User: The target is the putative mRNA interferase YoeB from Ignavibacteria: MWSNESLRQIKNIKKNQPDEQKYLQKIAALIEDIQKSPFKGLGKPEPLKHKYEGCWSRRINIQDRLIYKVEKKEIQIISILGHYN

The starting binder is a nanobody: QVQLQESGGGLVQAGDSLRLSCAASGRTSSLFAMGWFRQAPGKEREFVAGIYVVLGLTHYADFVKGRFTISRDNVKNTVYLQMNSLKPEDTAVYYCAADRYIRRNLRDEKYLYWGQGTQVTVSS

Backbone model:
């Protein structure tokens, strides 16, 4: 499931990333891996604190992180954090 | 909990175009992948095109060779297959499929939800 914030951020990626297709492919690969193993695998999974308590992150690249939450029967895509140019 | 309804099939001549639609209803916010498959009489069902929902990444079978385009209308939760330069070999029942999981290989027929299919017939 995609949060409203993550939907807006995906739209902005299409405007602001020099190689948007490669960037989106990385996000897809991370989501697939999260679905197989929510807390281990690609992108150095890390639990988050404070504002994102109960969420996890995976690295998209050096700057950007995919923020997600594991629910009973679904993965929630919460946000993309980092510099957008 | 997702229902898929295909439409837009019919009888056309070789070289014509058709646009198939797949309307998704129910818990569509949980979908990550959608695709089109086809089955001709006496043949196995085969992958045509797929799309990662929201991400917009697309994949195509080799036989498509740029003739077909998959696209999505986020507002209507509808996926389209624009079929150009149709050939008699494209005659088949076309099925829409959808899944709550992203798969590395969109070609895999293990989608959770399937439509009933729409007939496309291309005459010489």
């Amino acid at each position: 499931m995609w949060s409203n914030e993550s939907l807006r951020q995906i739209k902005n990626i299409k405007k602001n990333q020099p190689d948007e297709q490669k960037y989106l492919q990385k996000i897809a690969a991370l989501i697939e891996d999260i679905q197989k193993s929510p807390f281990k695998g690609l992108g150095k999974p890390e639990p988050l604190k404070h504002k994102y308590e109960g969420c996890w992150s995976r690295r998209i690249n050096i700057q950007d992180r995919l923020i997600y939450k594991v629910e009973k029967k679904e993965i929630q895509i919460i946000s993309i954090l980092g510099h957008y140019n | 909990q997702v229902q898929l309804q295909e439409s837009g099939g019919g009888l056309v001549q070789a070289g014509d175009s058709l646009r198939l639609s797949c309307a998704a209803s129910g818990r569509t916010s949980s979908l990550f992948a959608m695709g089109w498959f086809r089955q001709a009489p006496g043949k196995e069902r085969e992958f045509v095109a797929g799309i990662y929902v929201v991400l917009g990444l697309t994949h195509y079978a080799d036989f498509v060779k740029g003739r077909f385009t998959i696209s999505r209308d986020n507002v209507k939760n509808t996926v389209y297959l624009q079929m150009n330069s149709l050939k008699p070999e494209d005659t088949a029942v076309y099925y829409c499929a959808a899944d709550r999981y992203i798969r590395r290989n969109l070609r895999d027929e293990k989608y959770l939800y399937w439509g009933q299919g729409t007939q496309v017939t291309v005459s010489s």

Where do they meet?

Model: Mostly on the target's helices. The binder's Phe32 in CDR1 and Val54 and Leu55 in CDR2 gather around target Trp2 and nearby hydrophobic residues, while CDR3 reaches target Ile31, Glu32 and Gln35. Numbering runs sequentially along each chain, not by an antibody scheme. Every structure and every effect on binding here is computed, not measured.

User: The first candidate is Arg100Thr in CDR3, where the arginine makes a backbone hydrogen bond with target Gln35. Is predicted binding better, or not?

Model: Not. It's far worse, and no reliable pose emerges. Threonine is short, branched and uncharged, so the loss may reflect reach, charge or loop shape.

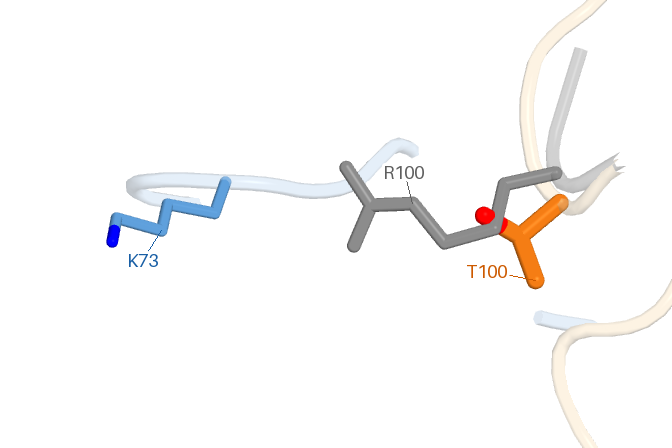
Arg100Thr on the earlier pose near target Lys73, with the old side chain gray, the new one orange and target residues blue. In every panel, a dashed line is a polar contact in that particular model; the text follows the consensus of the predictions, so the two can differ.

User: Next door, the binder's Tyr101 rests against target Gln35. Would Tyr101Asn likely compromise the hold?

Model: Yes, likely by a lot, and the binder's placement becomes uncertain. Asparagine probably cannot replace the broad surface an aromatic ring offers the glutamine.

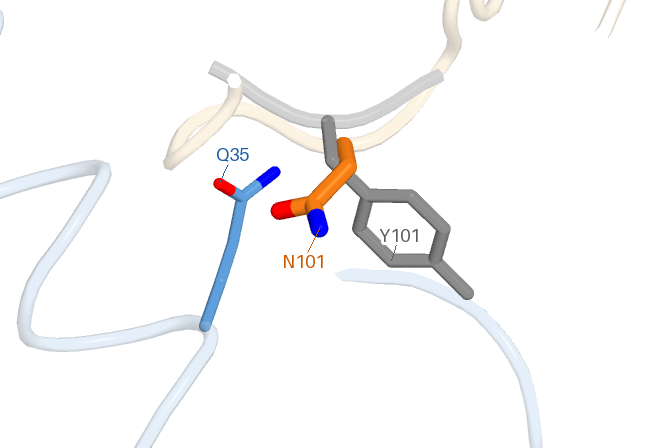
Tyr101Asn on the earlier pose, with target Gln35.

User: Ala33 in CDR1 has no consistent contact with the target. Assume Ala33Leu is introduced. Is binding predicted to drop?

Model: No, it's predicted to rise sharply, and this becomes the running best. Leu33 makes no consistent contact either, but the binder's Val54 and Leu55 gain backbone hydrogen bonds with target Lys14. The larger side chain may fill space within the nanobody and reposition CDR2.

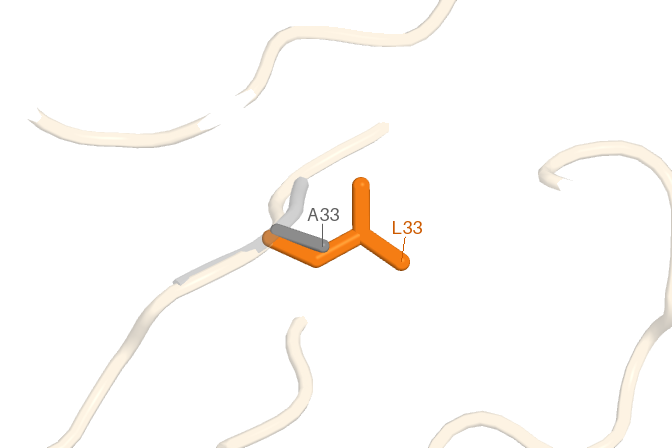
Ala33Leu, with no target residue close enough to draw.

User: Leu57 in CDR2 now lies against target Gln21, Leu24 and Gln25. What's the predicted effect of Leu57Ile on binding?

Model: Neutral, so the running best stands. Isoleucine keeps target Leu24 and Gln25 but loses Gln21, which suggests that either aliphatic shape covers what matters here.

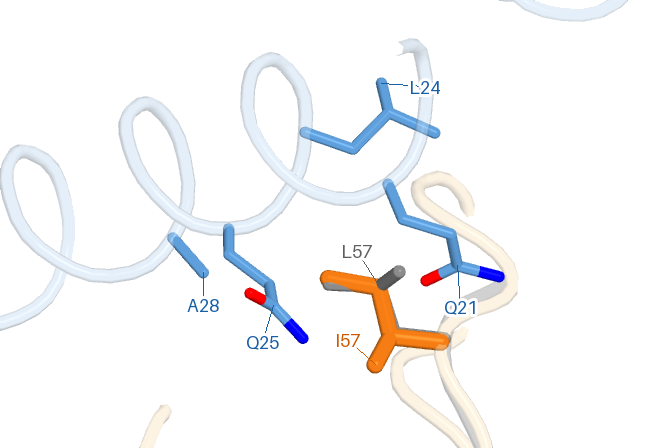
Leu57Ile, with target Gln21, Leu24, Gln25 and Ala28.

User: The binder's Leu55 nestles against target Trp2, Ile27 and Ala28, besides its bond with Lys14. Does Leu55Gln undermine what the running best does well?

Model: Yes, predicted binding falls steeply and the complex has no dependable arrangement. A polar amide probably suits this hydrophobic patch poorly, since it gives up water without finding good partners.

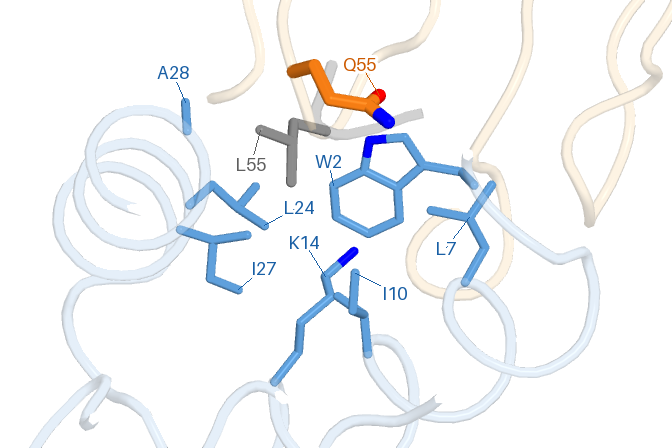
Leu55Gln, with target Trp2, Leu7, Ile10, Lys14, Leu24, Ile27 and Ala28.

User: Now Leu55Ile, Leu57Phe and Arg104Ser together. The leucines touch the patches just described, and Arg104 in CDR3 meets target Glu32 through packing, a salt bridge and a backbone hydrogen bond. Is predicted binding better?

Model: No, much worse, with no trustworthy pose. Altered branching at 55, a bulky ring at 57 and the loss of a positive charge could each contribute, and this candidate cannot separate them.

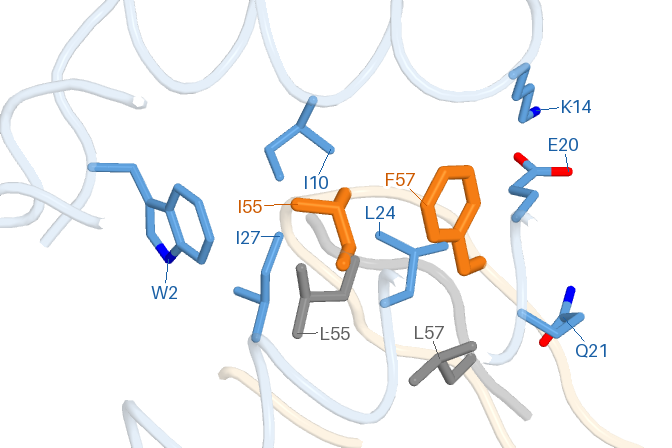
Leu55Ile and Leu57Phe, with target residues including Trp2, Gln21, Leu24 and Ile27.

User: Lys110 in CDR3 makes no lasting contact with the target. Would Lys110Arg likely compromise the hold?

Model: Unlikely; the hold probably stays the same, and the running best is unchanged. The arginine also stays clear of the target and preserves the charge.

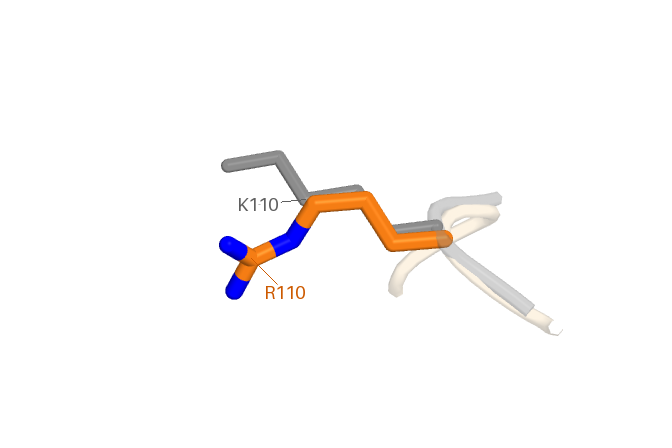
Lys110Arg, with no target residue within drawing range.

User: Assume Ser29Phe, Gly56Ile and Tyr101Asn are introduced together. In the binder, Ser29 grazes target Met1 and Trp2, Gly56 brushes Lys14, and Tyr101 leans on Gln35. Is binding predicted to drop?

Model: Yes, heavily, and the pose is unresolved. Tyr101Asn alone is very damaging in the starting design and may be enough to explain this, so little can be concluded about the added bulk at 29 and 56.

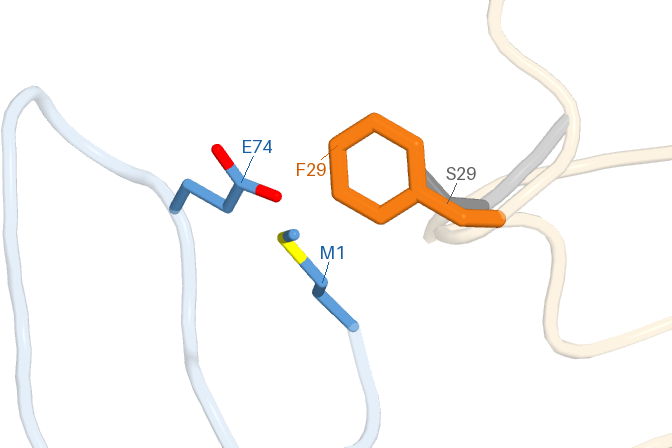
Ser29Phe on the earlier pose, with target Met1 and Glu74.

User: Arg27 in CDR1 has no regular partner on the target. What's the predicted effect of Arg27Lys?

Model: Neutral, and it isn't carried forward. Lysine finds no regular partner either, so one long, positive side chain seems as good as the other.

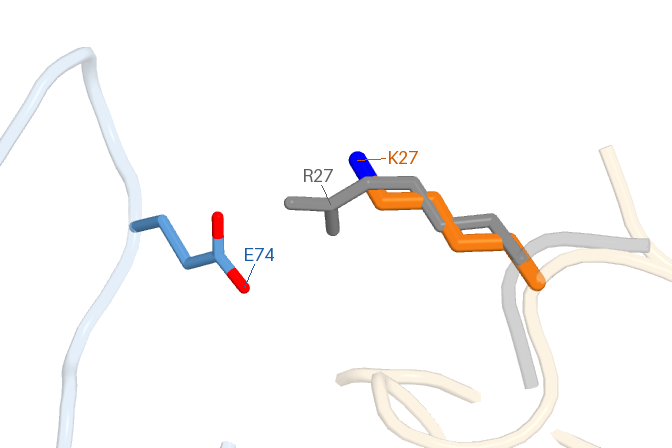
Arg27Lys, with target Glu74.

User: Back to the binder's Leu55, against target Trp2, Ile27 and Ala28. Does Leu55Thr undermine the running best?

Model: Yes, severely in the prediction, which settles on no clear pose. Threonine is shorter and partly polar. Taken with the glutamine result, this suggests the patch needs leucine's hydrophobic bulk and reach.

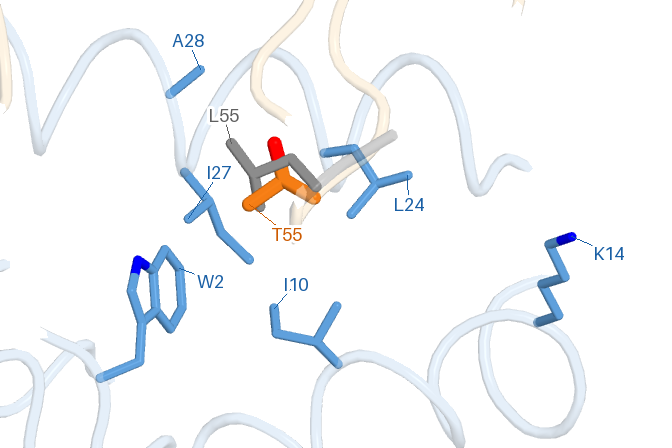
Leu55Thr, with target Trp2, Ile10, Lys14, Leu24, Ile27 and Ala28.

User: The binder's Arg104 forms that salt bridge with target Glu32. Is predicted binding better after Arg104Glu, or not?

Model: Not. It's far worse, and the binder can't be placed with confidence. Reversing the charge probably turns attraction to target Glu32 into repulsion.

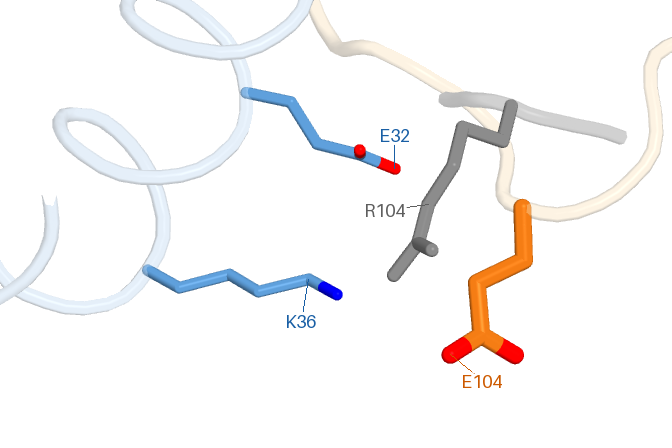
Arg104Glu on the earlier pose, with target Glu32 and Lys36.

User: Would Arg104Pro, replacing the same partner of target Glu32, likely compromise the hold?

Model: Yes, plainly, though the predicted loss is smaller than with glutamate. A pose survives, with Pro104 making no sustained target contact. That fits the idea that losing the attraction costs something and adding repulsion costs more, although proline may also reshape the loop.

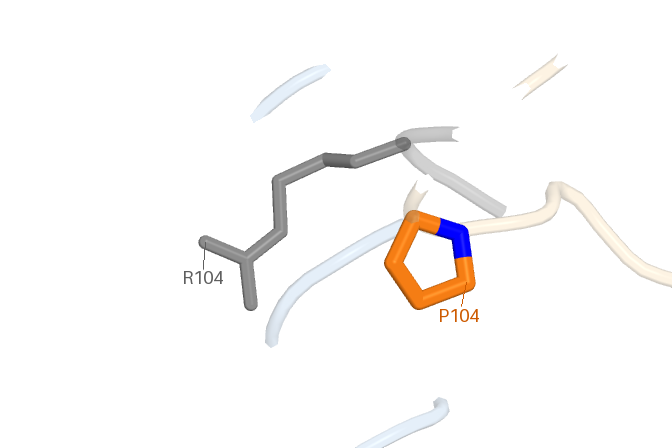
Arg104Pro, with the old binder laid onto the new pose and no target residue near enough to draw.

User: Assume Arg27Ser, Tyr52Arg and Leu55Ile come together. The binder's Arg27 is free of the target, Tyr52 in CDR2 touches target Ala28, and Leu55 occupies its hydrophobic patch. Is binding predicted to drop?

Model: Yes, a long way, leaving no credible pose. Both candidates containing Leu55Ile fare badly, so the shape at 55 may matter as well as hydrophobicity. Neither isolates it, however, and a charged arginine beside target Ala28 could also be responsible.

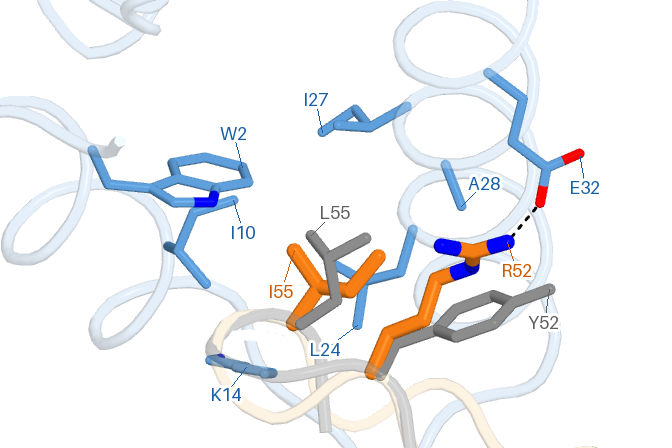
Leu55Ile and Tyr52Arg, with target residues including Trp2, Ile27, Ala28 and Glu32.

User: The next candidate combines Tyr52His, Leu57Ile and Asp108Pro. The binder's Tyr52 touches target Ala28, Leu57 covers Gln21, Leu24 and Gln25, and Asp108 in CDR3 has no stable contact. What's the predicted effect?

Model: Positive. It's a clear gain, and all three changes enter the running best. His52 only skims target Ala28, Ile57 keeps Leu24 and Gln25, and Pro108 stays off the target.

Elsewhere, the binder's Phe32 picks up target Met1, Leu55 reaches target Ile10, and Arg103 settles against target Glu32. The backbone hydrogen bonds from binder Leu55 to Lys14 and from binder Arg104 to Glu32 disappear. Since Leu57Ile alone is neutral, a smaller ring at 52 or a stiffer CDR3 may let the binder reseat, but no single change can take the credit.

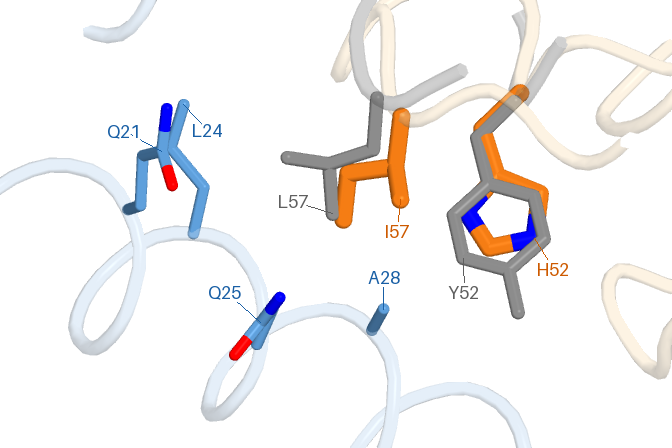
Leu57Ile and Tyr52His, with target Gln21, Leu24, Gln25 and Ala28.

User: Val54 in CDR2 fits against target Trp2, Leu7 and Ile10. Does Val54Pro undermine what the running best does well?

Model: No, it builds on it, with a clear predicted gain that makes it the new running best. Proline keeps the same hydrophobic partners. The binder's Ser29, Leu31 and Val53 also gain backbone hydrogen bonds with target Trp2, with Ser29 pairing main chain to main chain. Proline's ring restricts the backbone, and may hold CDR2 in a shape that helps both loops close around the tryptophan.

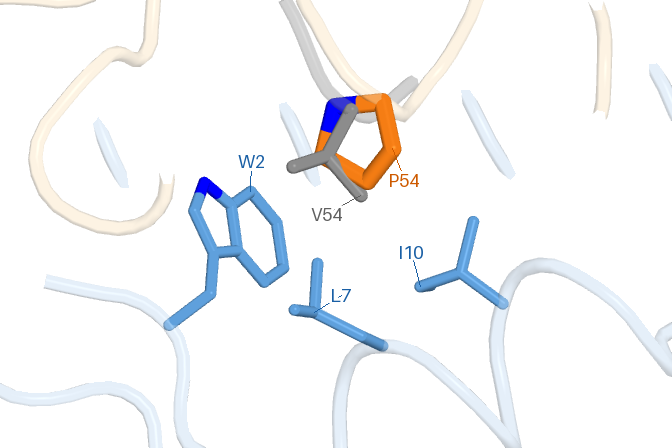
Val54Pro, with target Trp2, Leu7 and Ile10.

User: The binder's Arg100 still has its backbone hydrogen bond with target Gln35. Is predicted binding better after Arg100Lys?

Model: Not better; about unchanged, so arginine stays. Lysine preserves the bond. Set beside the threonine result, this suggests that a long, unbranched or positive side chain matters more than arginine's particular tip.

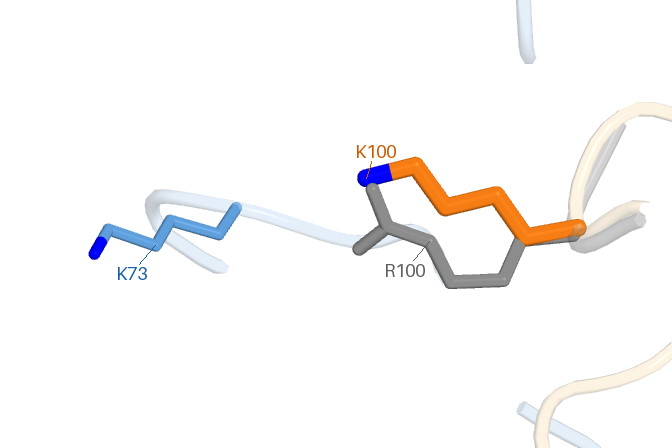
Arg100Lys, with target Lys73.

User: Arg103 in CDR3 now lies along target Glu32. Would Arg103Glu likely compromise the hold?

Model: Yes, likely to a large degree, and no convincing pose remains. As at binder position 104, a carboxylate near target Glu32 is probably repelled.

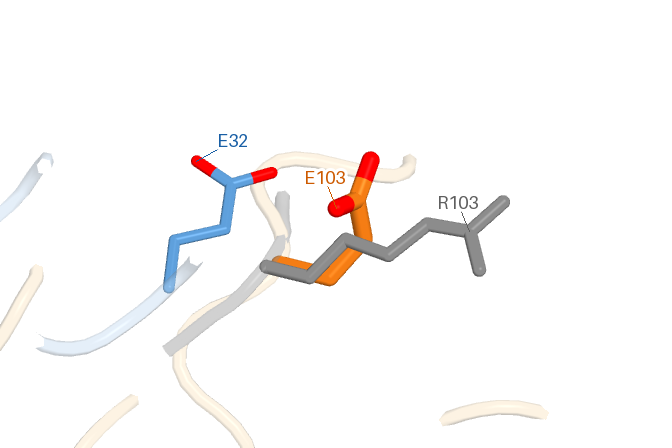
Arg103Glu on the earlier pose, with target Glu32.

User: Val53 in CDR2 makes a backbone hydrogen bond with target Trp2. Assume Val53His is introduced. Is binding predicted to drop?

Model: Yes, steeply, and the pose becomes doubtful. A backbone bond doesn't need valine as such, so the contacts don't explain this. A larger, polar ring might disturb the loop's own packing.

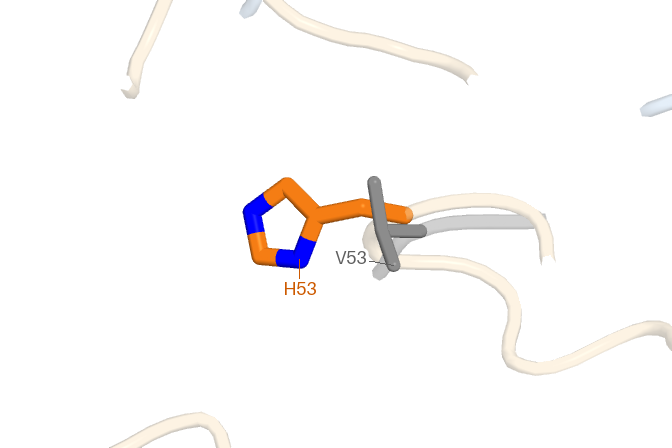
Val53His, with no target residue close enough to show.

User: The binder's Tyr101 still rests on target Gln35. What's the predicted effect of Tyr101Asp?

Model: Negative, strongly so, with no well-defined complex. Aspartate and asparagine both fare badly here, which points to the missing ring more than to the added charge.

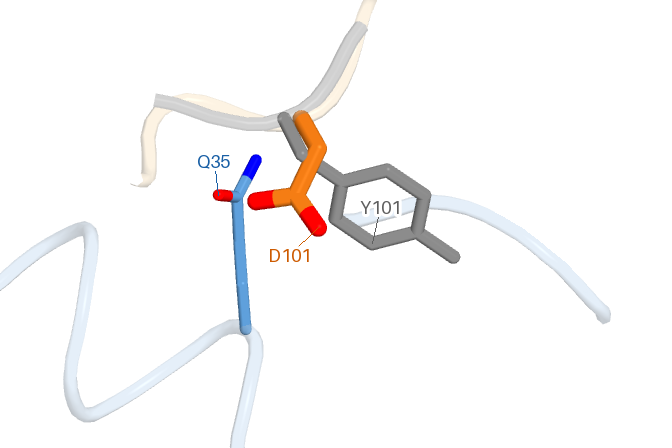
Tyr101Asp on the earlier pose, with target Gln35.

User: Which design comes out best overall?

Model: The one carrying Ala33Leu, Tyr52His, Val54Pro, Leu57Ile and Asp108Pro. Its modelled interface is confident, and it is predicted to bind far better than the start.

Its sequence is: QVQLQESGGGLVQAGDSLRLSCAASGRTSSLFLMGWFRQAPGKEREFVAGIHVPLGITHYADFVKGRFTISRDNVKNTVYLQMNSLKPEDTAVYYCAADRYIRRNLRPEKYLYWGQGTQVTVSS

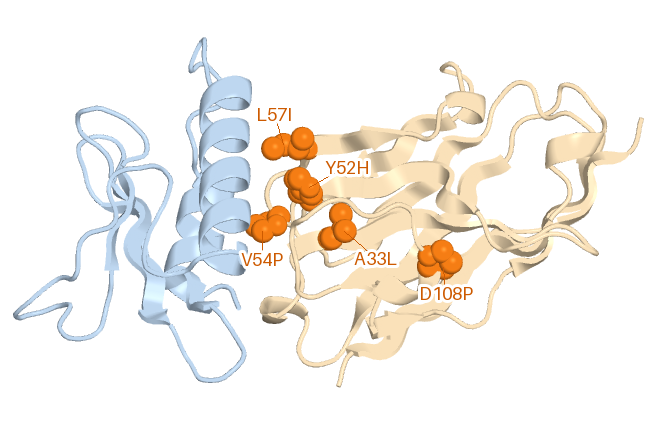
The whole final complex, with the target pale blue, the binder pale orange and side chains that differ from the start as orange spheres.

User: So what does this target want from a binder?

Model: The predictions favor a close hydrophobic fit around target Trp2 and the neighboring helices. The binder's Phe32 covers target Met1, Trp2, Ile31 and Ile77, Pro54 meets Trp2, Leu7 and Ile10, and Leu55 spans Trp2, Ile10, Ile27 and Ala28. Backbone hydrogen bonds from binder Ser29, Leu31 and Val53 add to the contact with Trp2. Proline is preferred to valine at 54 and leucine is the favored choice at 55, while 57 accepts leucine or isoleucine against target Leu24 and Gln25. Leucine at 33 appears to help indirectly, by supporting the loops.

In CDR3, they favor arginine or lysine at 100 and the tyrosine ring at 101, both at target Gln35, with Ile102 against target Ala28, Ile31 and Glu32. Arginine suits 103, beside target Glu32. It is also preferred at 104 in the earlier pose, though that residue is not among the final contacts.

The predictions argue against polar residues at 55, small polar ones at 101, threonine at 100, histidine at 53, proline at 104 and, near target Glu32, negative charge at 103 or 104.